# A helical minibinder against TrmL

A phenylalanine sits in a surface loop of TrmL, next to a proline and within reach of an arginine. The site considered here runs from that aromatic ring across a neighbouring, largely nonpolar strand. The target is the tRNA(Leu) ribose-2'-O-methylase of Burkholderiales, and the binder is a helical protein of 83 residues.

Target sequence: MSPRGFAALGLHRPKNRLNVGEIMRAAGCYGVSMVALESERFERSRTDTQDAWKHMPTMIVPDLLAATPFGAEPVAVEFIDTATPLPQFTHPERAYYLLGPEDGSLPADVVRQCRHVVYVPTRYCMNLGAAANVLLYDRMVKQQAIARRFAA

Starting binder: QSVKEELKELMFDMRAFYKKNPGDDKGVLKFHSKLKKILNKVPNKEIAESLERDFLKLLFSAKNKDKNSKKDAEKFLKEIEKI

All structures are computed, and whether an edit strengthens, weakens or maintains binding is likewise a prediction, with nothing measured.

At the start, binder helix 2 lies along target M59 to P62 and continues toward the phenylalanine, F70. Helix 3 meets the same ring, along with target R94 and the stretch around P57. Every edit is in the binder, and each design is compared with its parent, the best design so far.

## Around the target's F70 and R94

The first design combines L to F at position 39, in helix 2, with E to G at position 52, in helix 3. Both original residues rest against target F70, and the glutamate also hydrogen-bonds to its backbone, touches P69 and forms a salt bridge with R94. The design scores far below the parent and is dropped. No reliable bound arrangement emerges. Glycine removes a well-connected side chain and may loosen the helix, while phenylalanine may crowd the target's ring, but their effects cannot be separated.

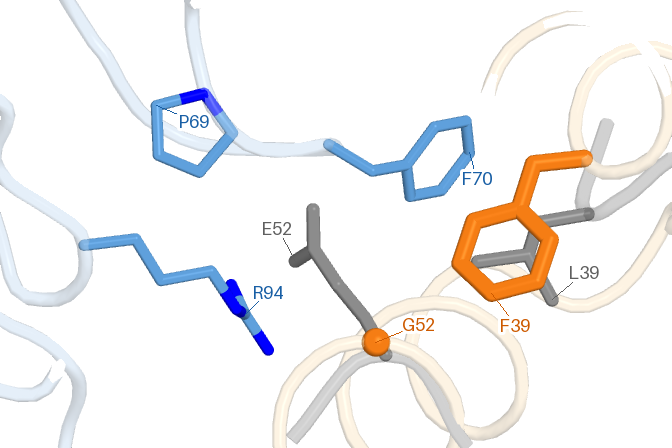
E to G at position 52 and L to F at position 39 near target P69, F70 and R94, with old side chains gray, new ones orange and target residues blue. Only one of the repeated predictions is pictured each time, with dashes for its possible hydrogen bonds; the description keeps to bonds found in a majority of the models.

Next, L to W at position 39 alone replaces the leucine lying against target F70. This also scores far below the parent, so leucine stays. Again the binder cannot be placed with confidence, which suggests that this spot has too little room for a large aromatic group.

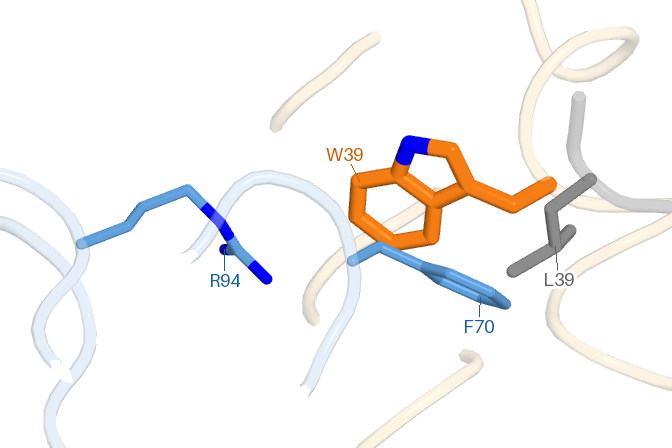
L to W at position 39, with target F70 and R94.

In helix 3, E to Y at position 49 replaces a glutamate that leans on target R94 and pairs with its charge. The result scores above the parent and is carried forward. Tyrosine contacts both F70 and R94 of the target; binder R53 also gains a hydrogen bond to the backbone of target G5, and binder L56 meets target P57. A ring that can lie against both a phenyl group and an arginine plausibly offers more here than the salt bridge does.

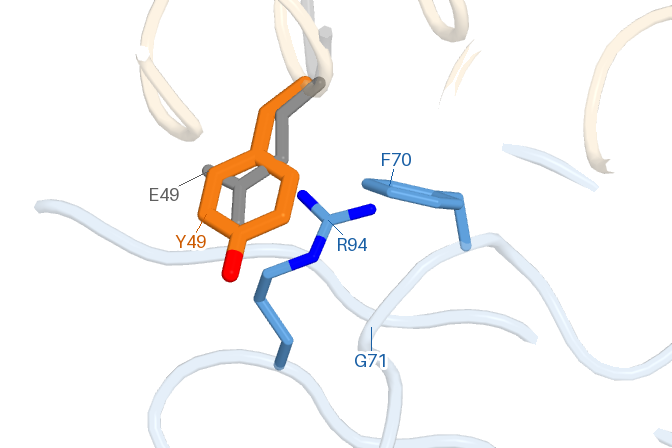
E to Y at position 49, with target F70, G71 and R94.

K to P at position 67, in a binder loop, comes with K to E at position 70, in helix 4. Neither lysine has a lasting contact with the target. The design scores level with the parent and is not kept. The new residues also stay off the target, and the loss of contacts from binder R53 to target G5 and binder F60 to target H55 carries no apparent cost.

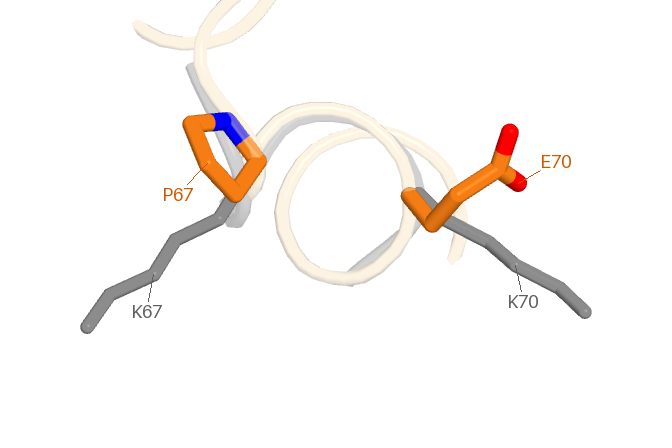
K to P at position 67 and K to E at position 70, with no target residue near enough to draw.

Back in helix 3, E to D at position 52 is paired with R to E at position 53. The old glutamate engages target P69, F70 and R94, while the old arginine bonds to the backbone of target G5 and holds its positive charge near R94. Scoring above the parent, this design takes its place. Binder D52 retains the packing and backbone hydrogen bond at target F70, and the salt bridge to R94 passes to binder E53, which also touches target F6. Binder L29 picks up target P62 as binder L56 leaves target P57. Turning repulsion into attraction is a likely benefit, though neither edit is tested alone.

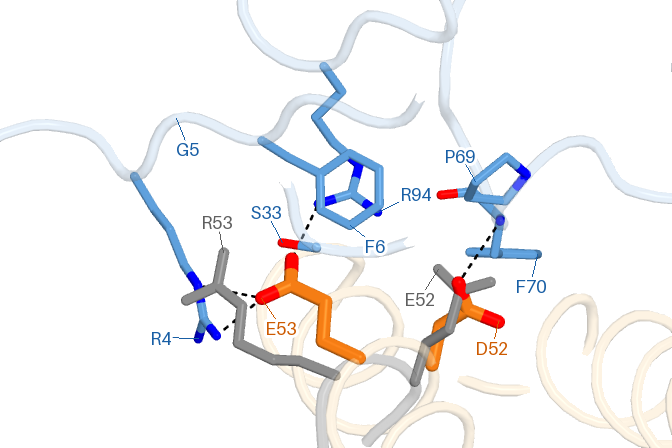
E to D at position 52 and R to E at position 53, with target G5, F6, P69, F70 and R94.

N to I at position 40 and E to I at position 53 follow. The asparagine, in helix 2, only grazes target F70; the glutamate contacts target F6 and R94. The pair scores below the parent and is set aside. Binder I40 still only grazes the ring, and I53 keeps the contact with target F6 but cannot form the salt bridge. That loss may contribute, although position 40 could share the cost.

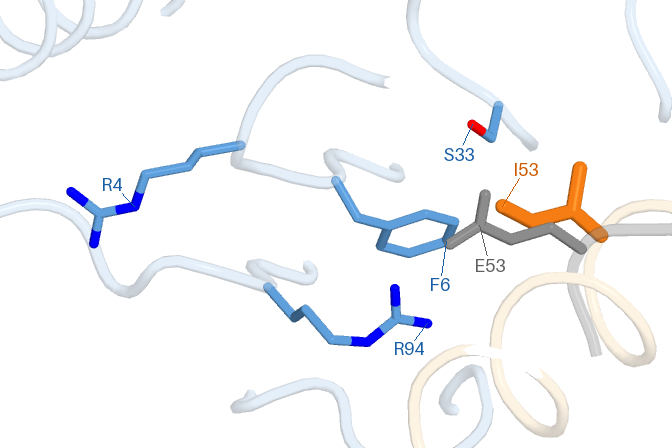
E to I at position 53, with target R4, F6, S33 and R94.

## Along the target strand and its flanks

E to R at position 53 is now combined with F to N at position 60, further along helix 3. The glutamate meets target F6 and R94, and the phenylalanine covers target K54, M56 and P57. The design scores about even with the parent, which stays. Binder R53 loses the salt bridge and merely brushes target S33, and binder L29 loses target P62. Binder N60 keeps contact with target P57 and hydrogen-bonds to the backbone of M56 and T58. These bonds may offset the lost charge pair, or the charge at position 53 may matter less than it first appears.

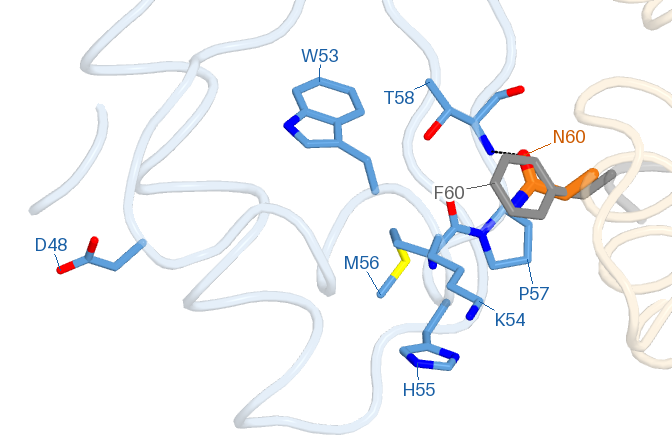
F to N at position 60, with target K54, M56, P57 and T58.

The next edits are D to L at position 25, in helix 2, and N to F at position 68, in helix 4. The aspartate lies against target I60, and the asparagine has no regular partner on the target. This scores far below the parent and is discarded. Leucine still meets target I60, the new phenylalanine stays clear, and binder F60 slips off target M56. Such modest contact changes do not explain so large a fall.

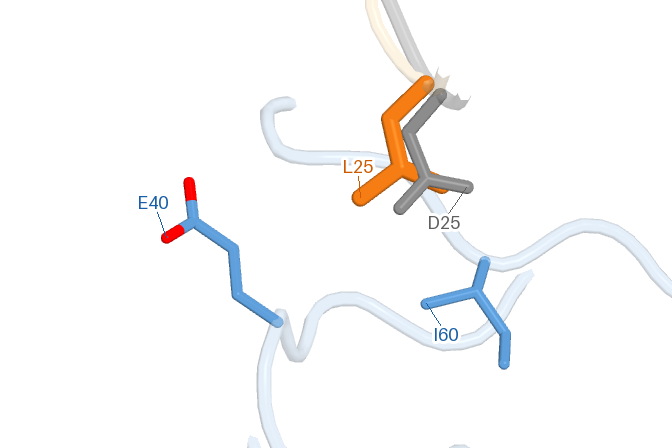
D to L at position 25 near target E40 and I60, with the old binder overlaid on the new pose.

G to Y at position 23, in a loop, accompanies N to Q at position 68. Neither original residue holds a contact with the target. The score is essentially unchanged, and the parent remains. Tyrosine just skims target R46 and glutamine finds no partner, so both seem peripheral to the interface.

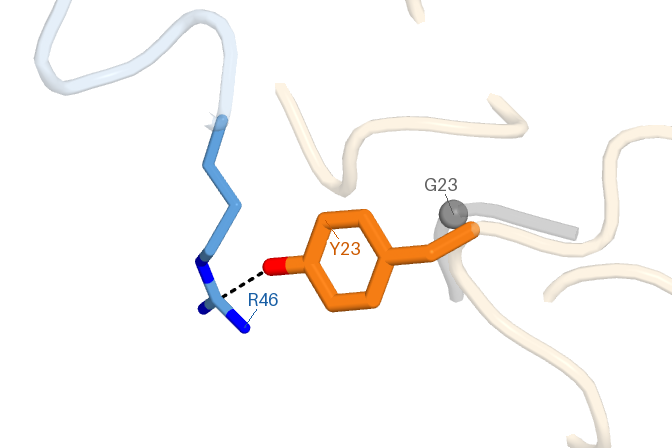
G to Y at position 23, with target R46.

K to W at position 26, in helix 2, is tried with A to L at position 48, in helix 3. The lysine makes no consistent contact, while the alanine sits against target F70. The design scores far below the parent, and neither edit is kept. Tryptophan reaches target F42 and P62, and leucine still touches F70. Added contact evidently need not improve predicted binding; perhaps leucine crowds a space suited to a methyl group, though tryptophan could also be responsible.

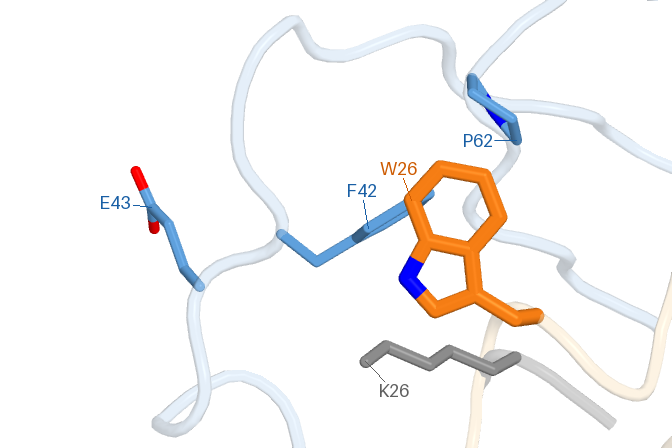
K to W at position 26, with target F42, E43 and P62.

Another design joins L to E at position 29, in helix 2, with F to L at position 60. The original leucine nestles among target V61, P62, A66 and A67, and the phenylalanine spans target K54, M56 and P57. It scores far below the parent and goes no further. Binder E29 keeps only target V61 and P62, and binder L60 only target P57. Placing a carboxylate on a nonpolar patch is probably costly. At position 60, leucine offers neither the ring's breadth nor asparagine's hydrogen bonds, which may add to the loss.

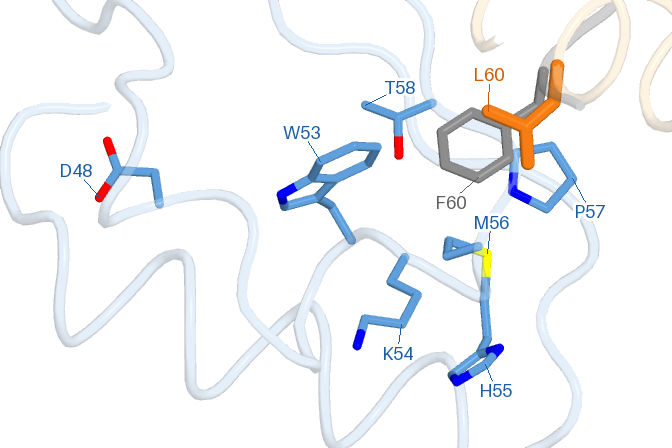
F to L at position 60, with target K54, M56, P57 and T58.

## The F70 loop and the rim of the interface

A to M at position 48 and D to F at position 52 both replace residues touching target F70, whose backbone the aspartate also hydrogen-bonds. Together they score far below the parent and are dropped. Both new side chains contact the ring, and binder F52 adds target F6 and P69, but the hydrogen bond is gone. Binder L29 leaves target A66 and A67, while binder H32 meets A67. The extra bulk may shift the helices, on top of removing a polar anchor.

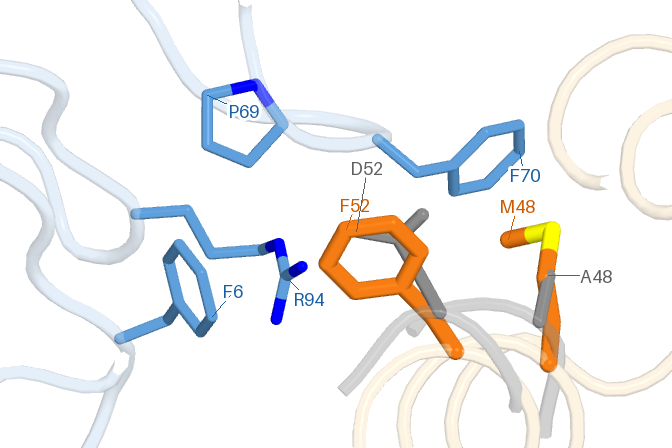
D to F at position 52 and A to M at position 48, with target F6, P69, F70 and R94.

D to E at position 25 comes with K to R at position 45, in helix 3. The aspartate rests on target I60, and the lysine by now scarcely reaches target F70. This design scores on a par with the parent, which is retained. Glutamate preserves the contact with I60, and arginine has no stable partner. Both edits conserve charge, which may be why they are tolerated.

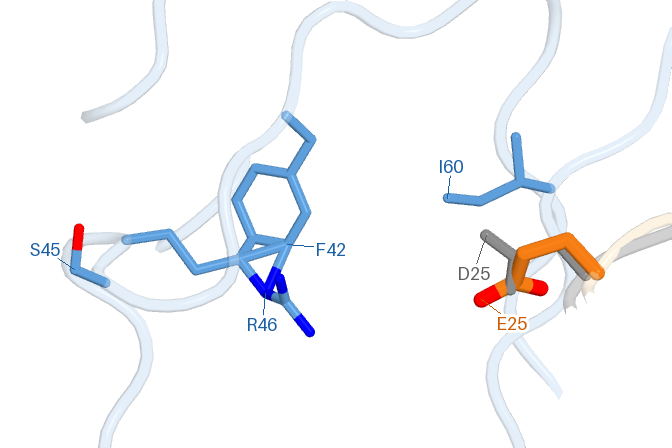
D to E at position 25, with target F42, S45, R46 and I60.

K to I at position 57, in helix 3, is paired with S to A at position 69, in helix 4. The lysine brushes target P57, and the serine is off the interface. The design scores neither above nor below the parent to any real extent and is not adopted. Neither new residue engages the target, and binder L29 loses target P62. The original side chains probably contribute little.

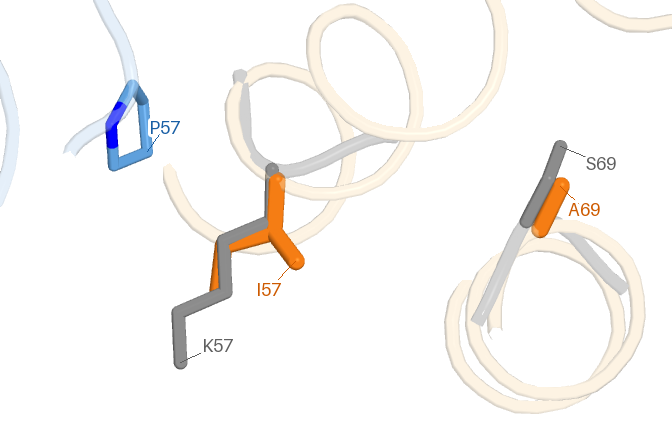
K to I at position 57 and S to A at position 69, with target P57.

N to S at position 68 changes a residue with no persistent target contact. It scores about the same as the parent, so asparagine stays. Serine makes no steady contact either, and like glutamine it appears to be an acceptable polar substitute.

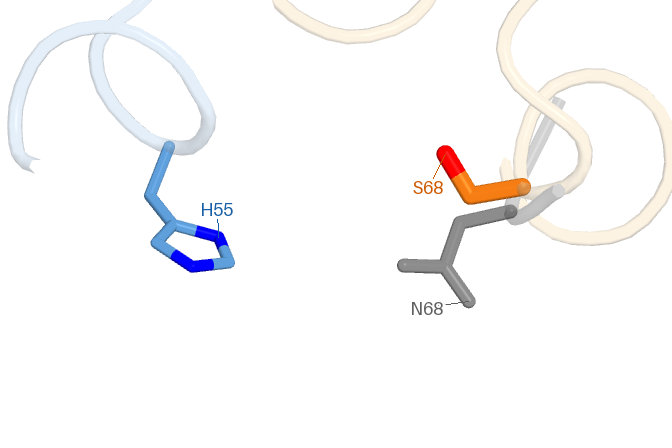
N to S at position 68, with target H55.

H to Y at position 32, in helix 2, is combined with D to Q at position 66, in a loop. The histidine lies on target M59, while the aspartate has no settled contact. The design scores above the parent, and both edits are kept. Tyrosine retains target M59, adds P69 and hydrogen-bonds to the backbone of F70; glutamine bonds to the backbone of target K54. Binder D52 also gains a salt bridge with target R94, and binder F60 reaches target T58. Backbone bonds at both ends of the site plausibly steady the binder, though neither edit can be credited alone.

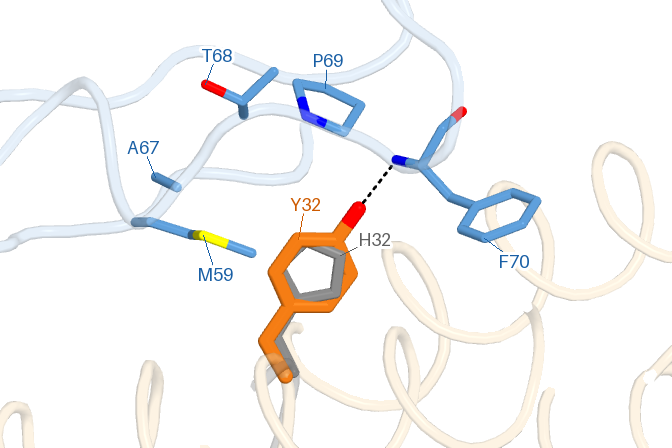
H to Y at position 32, with target M59, A67, T68, P69 and F70.

## The whole interface

This last design is the best overall and scores far above the start. It carries H to Y at position 32, E to Y at position 49, E to D at position 52, R to E at position 53 and D to Q at position 66.

Final binder: QSVKEELKELMFDMRAFYKKNPGDDKGVLKFYSKLKKILNKVPNKEIAYSLDEDFLKLLFSAKNKQKNSKKDAEKFLKEIEKI

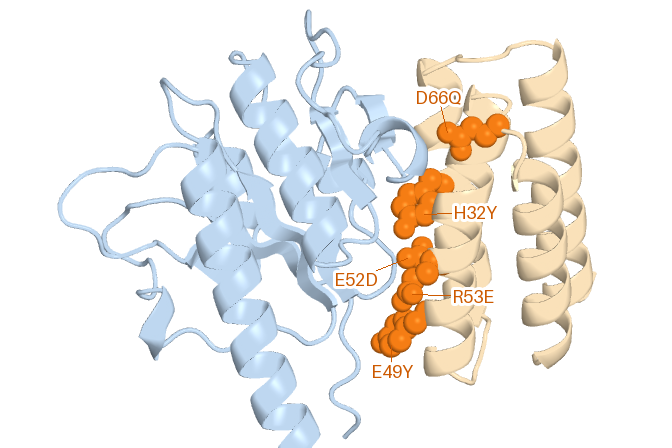
The final complex, with the target pale blue, the binder pale orange and side chains that differ from the start as orange spheres.

The predictions favor a close-fitting collar around target F70: leucine at binder position 39, a small residue at 48, and tyrosine at 49, the only gain traced to a single edit. They also favor polar groups that reach the target's backbone, with binder Y32 and D52 bonding to target F70, binder K36 to target A66 and T68, and binder Q66 to target K54. Acidic residues at binder positions 52 and 53 complement target R94, although arginine at 53 is tolerated alongside asparagine at 60.

Across the rest of the site, the favored design is mostly nonpolar. Binder V28 covers target M59, binder L29 fills the patch between target V61 and A67, and binder L56 meets target F6 and M34. Binder position 60 appears to suit either a broad ring or an amide that bonds to backbone, and position 25 accepts either acidic residue.

The clearest thing to avoid is a large aromatic at binder position 39. With less certainty, because the edits come in pairs, the predictions also disfavor bulk at 48, glycine or phenylalanine at 52, a negative charge at 29, leucine at 60, and large nonpolar replacements for the polar residues at 25, 26 and 68.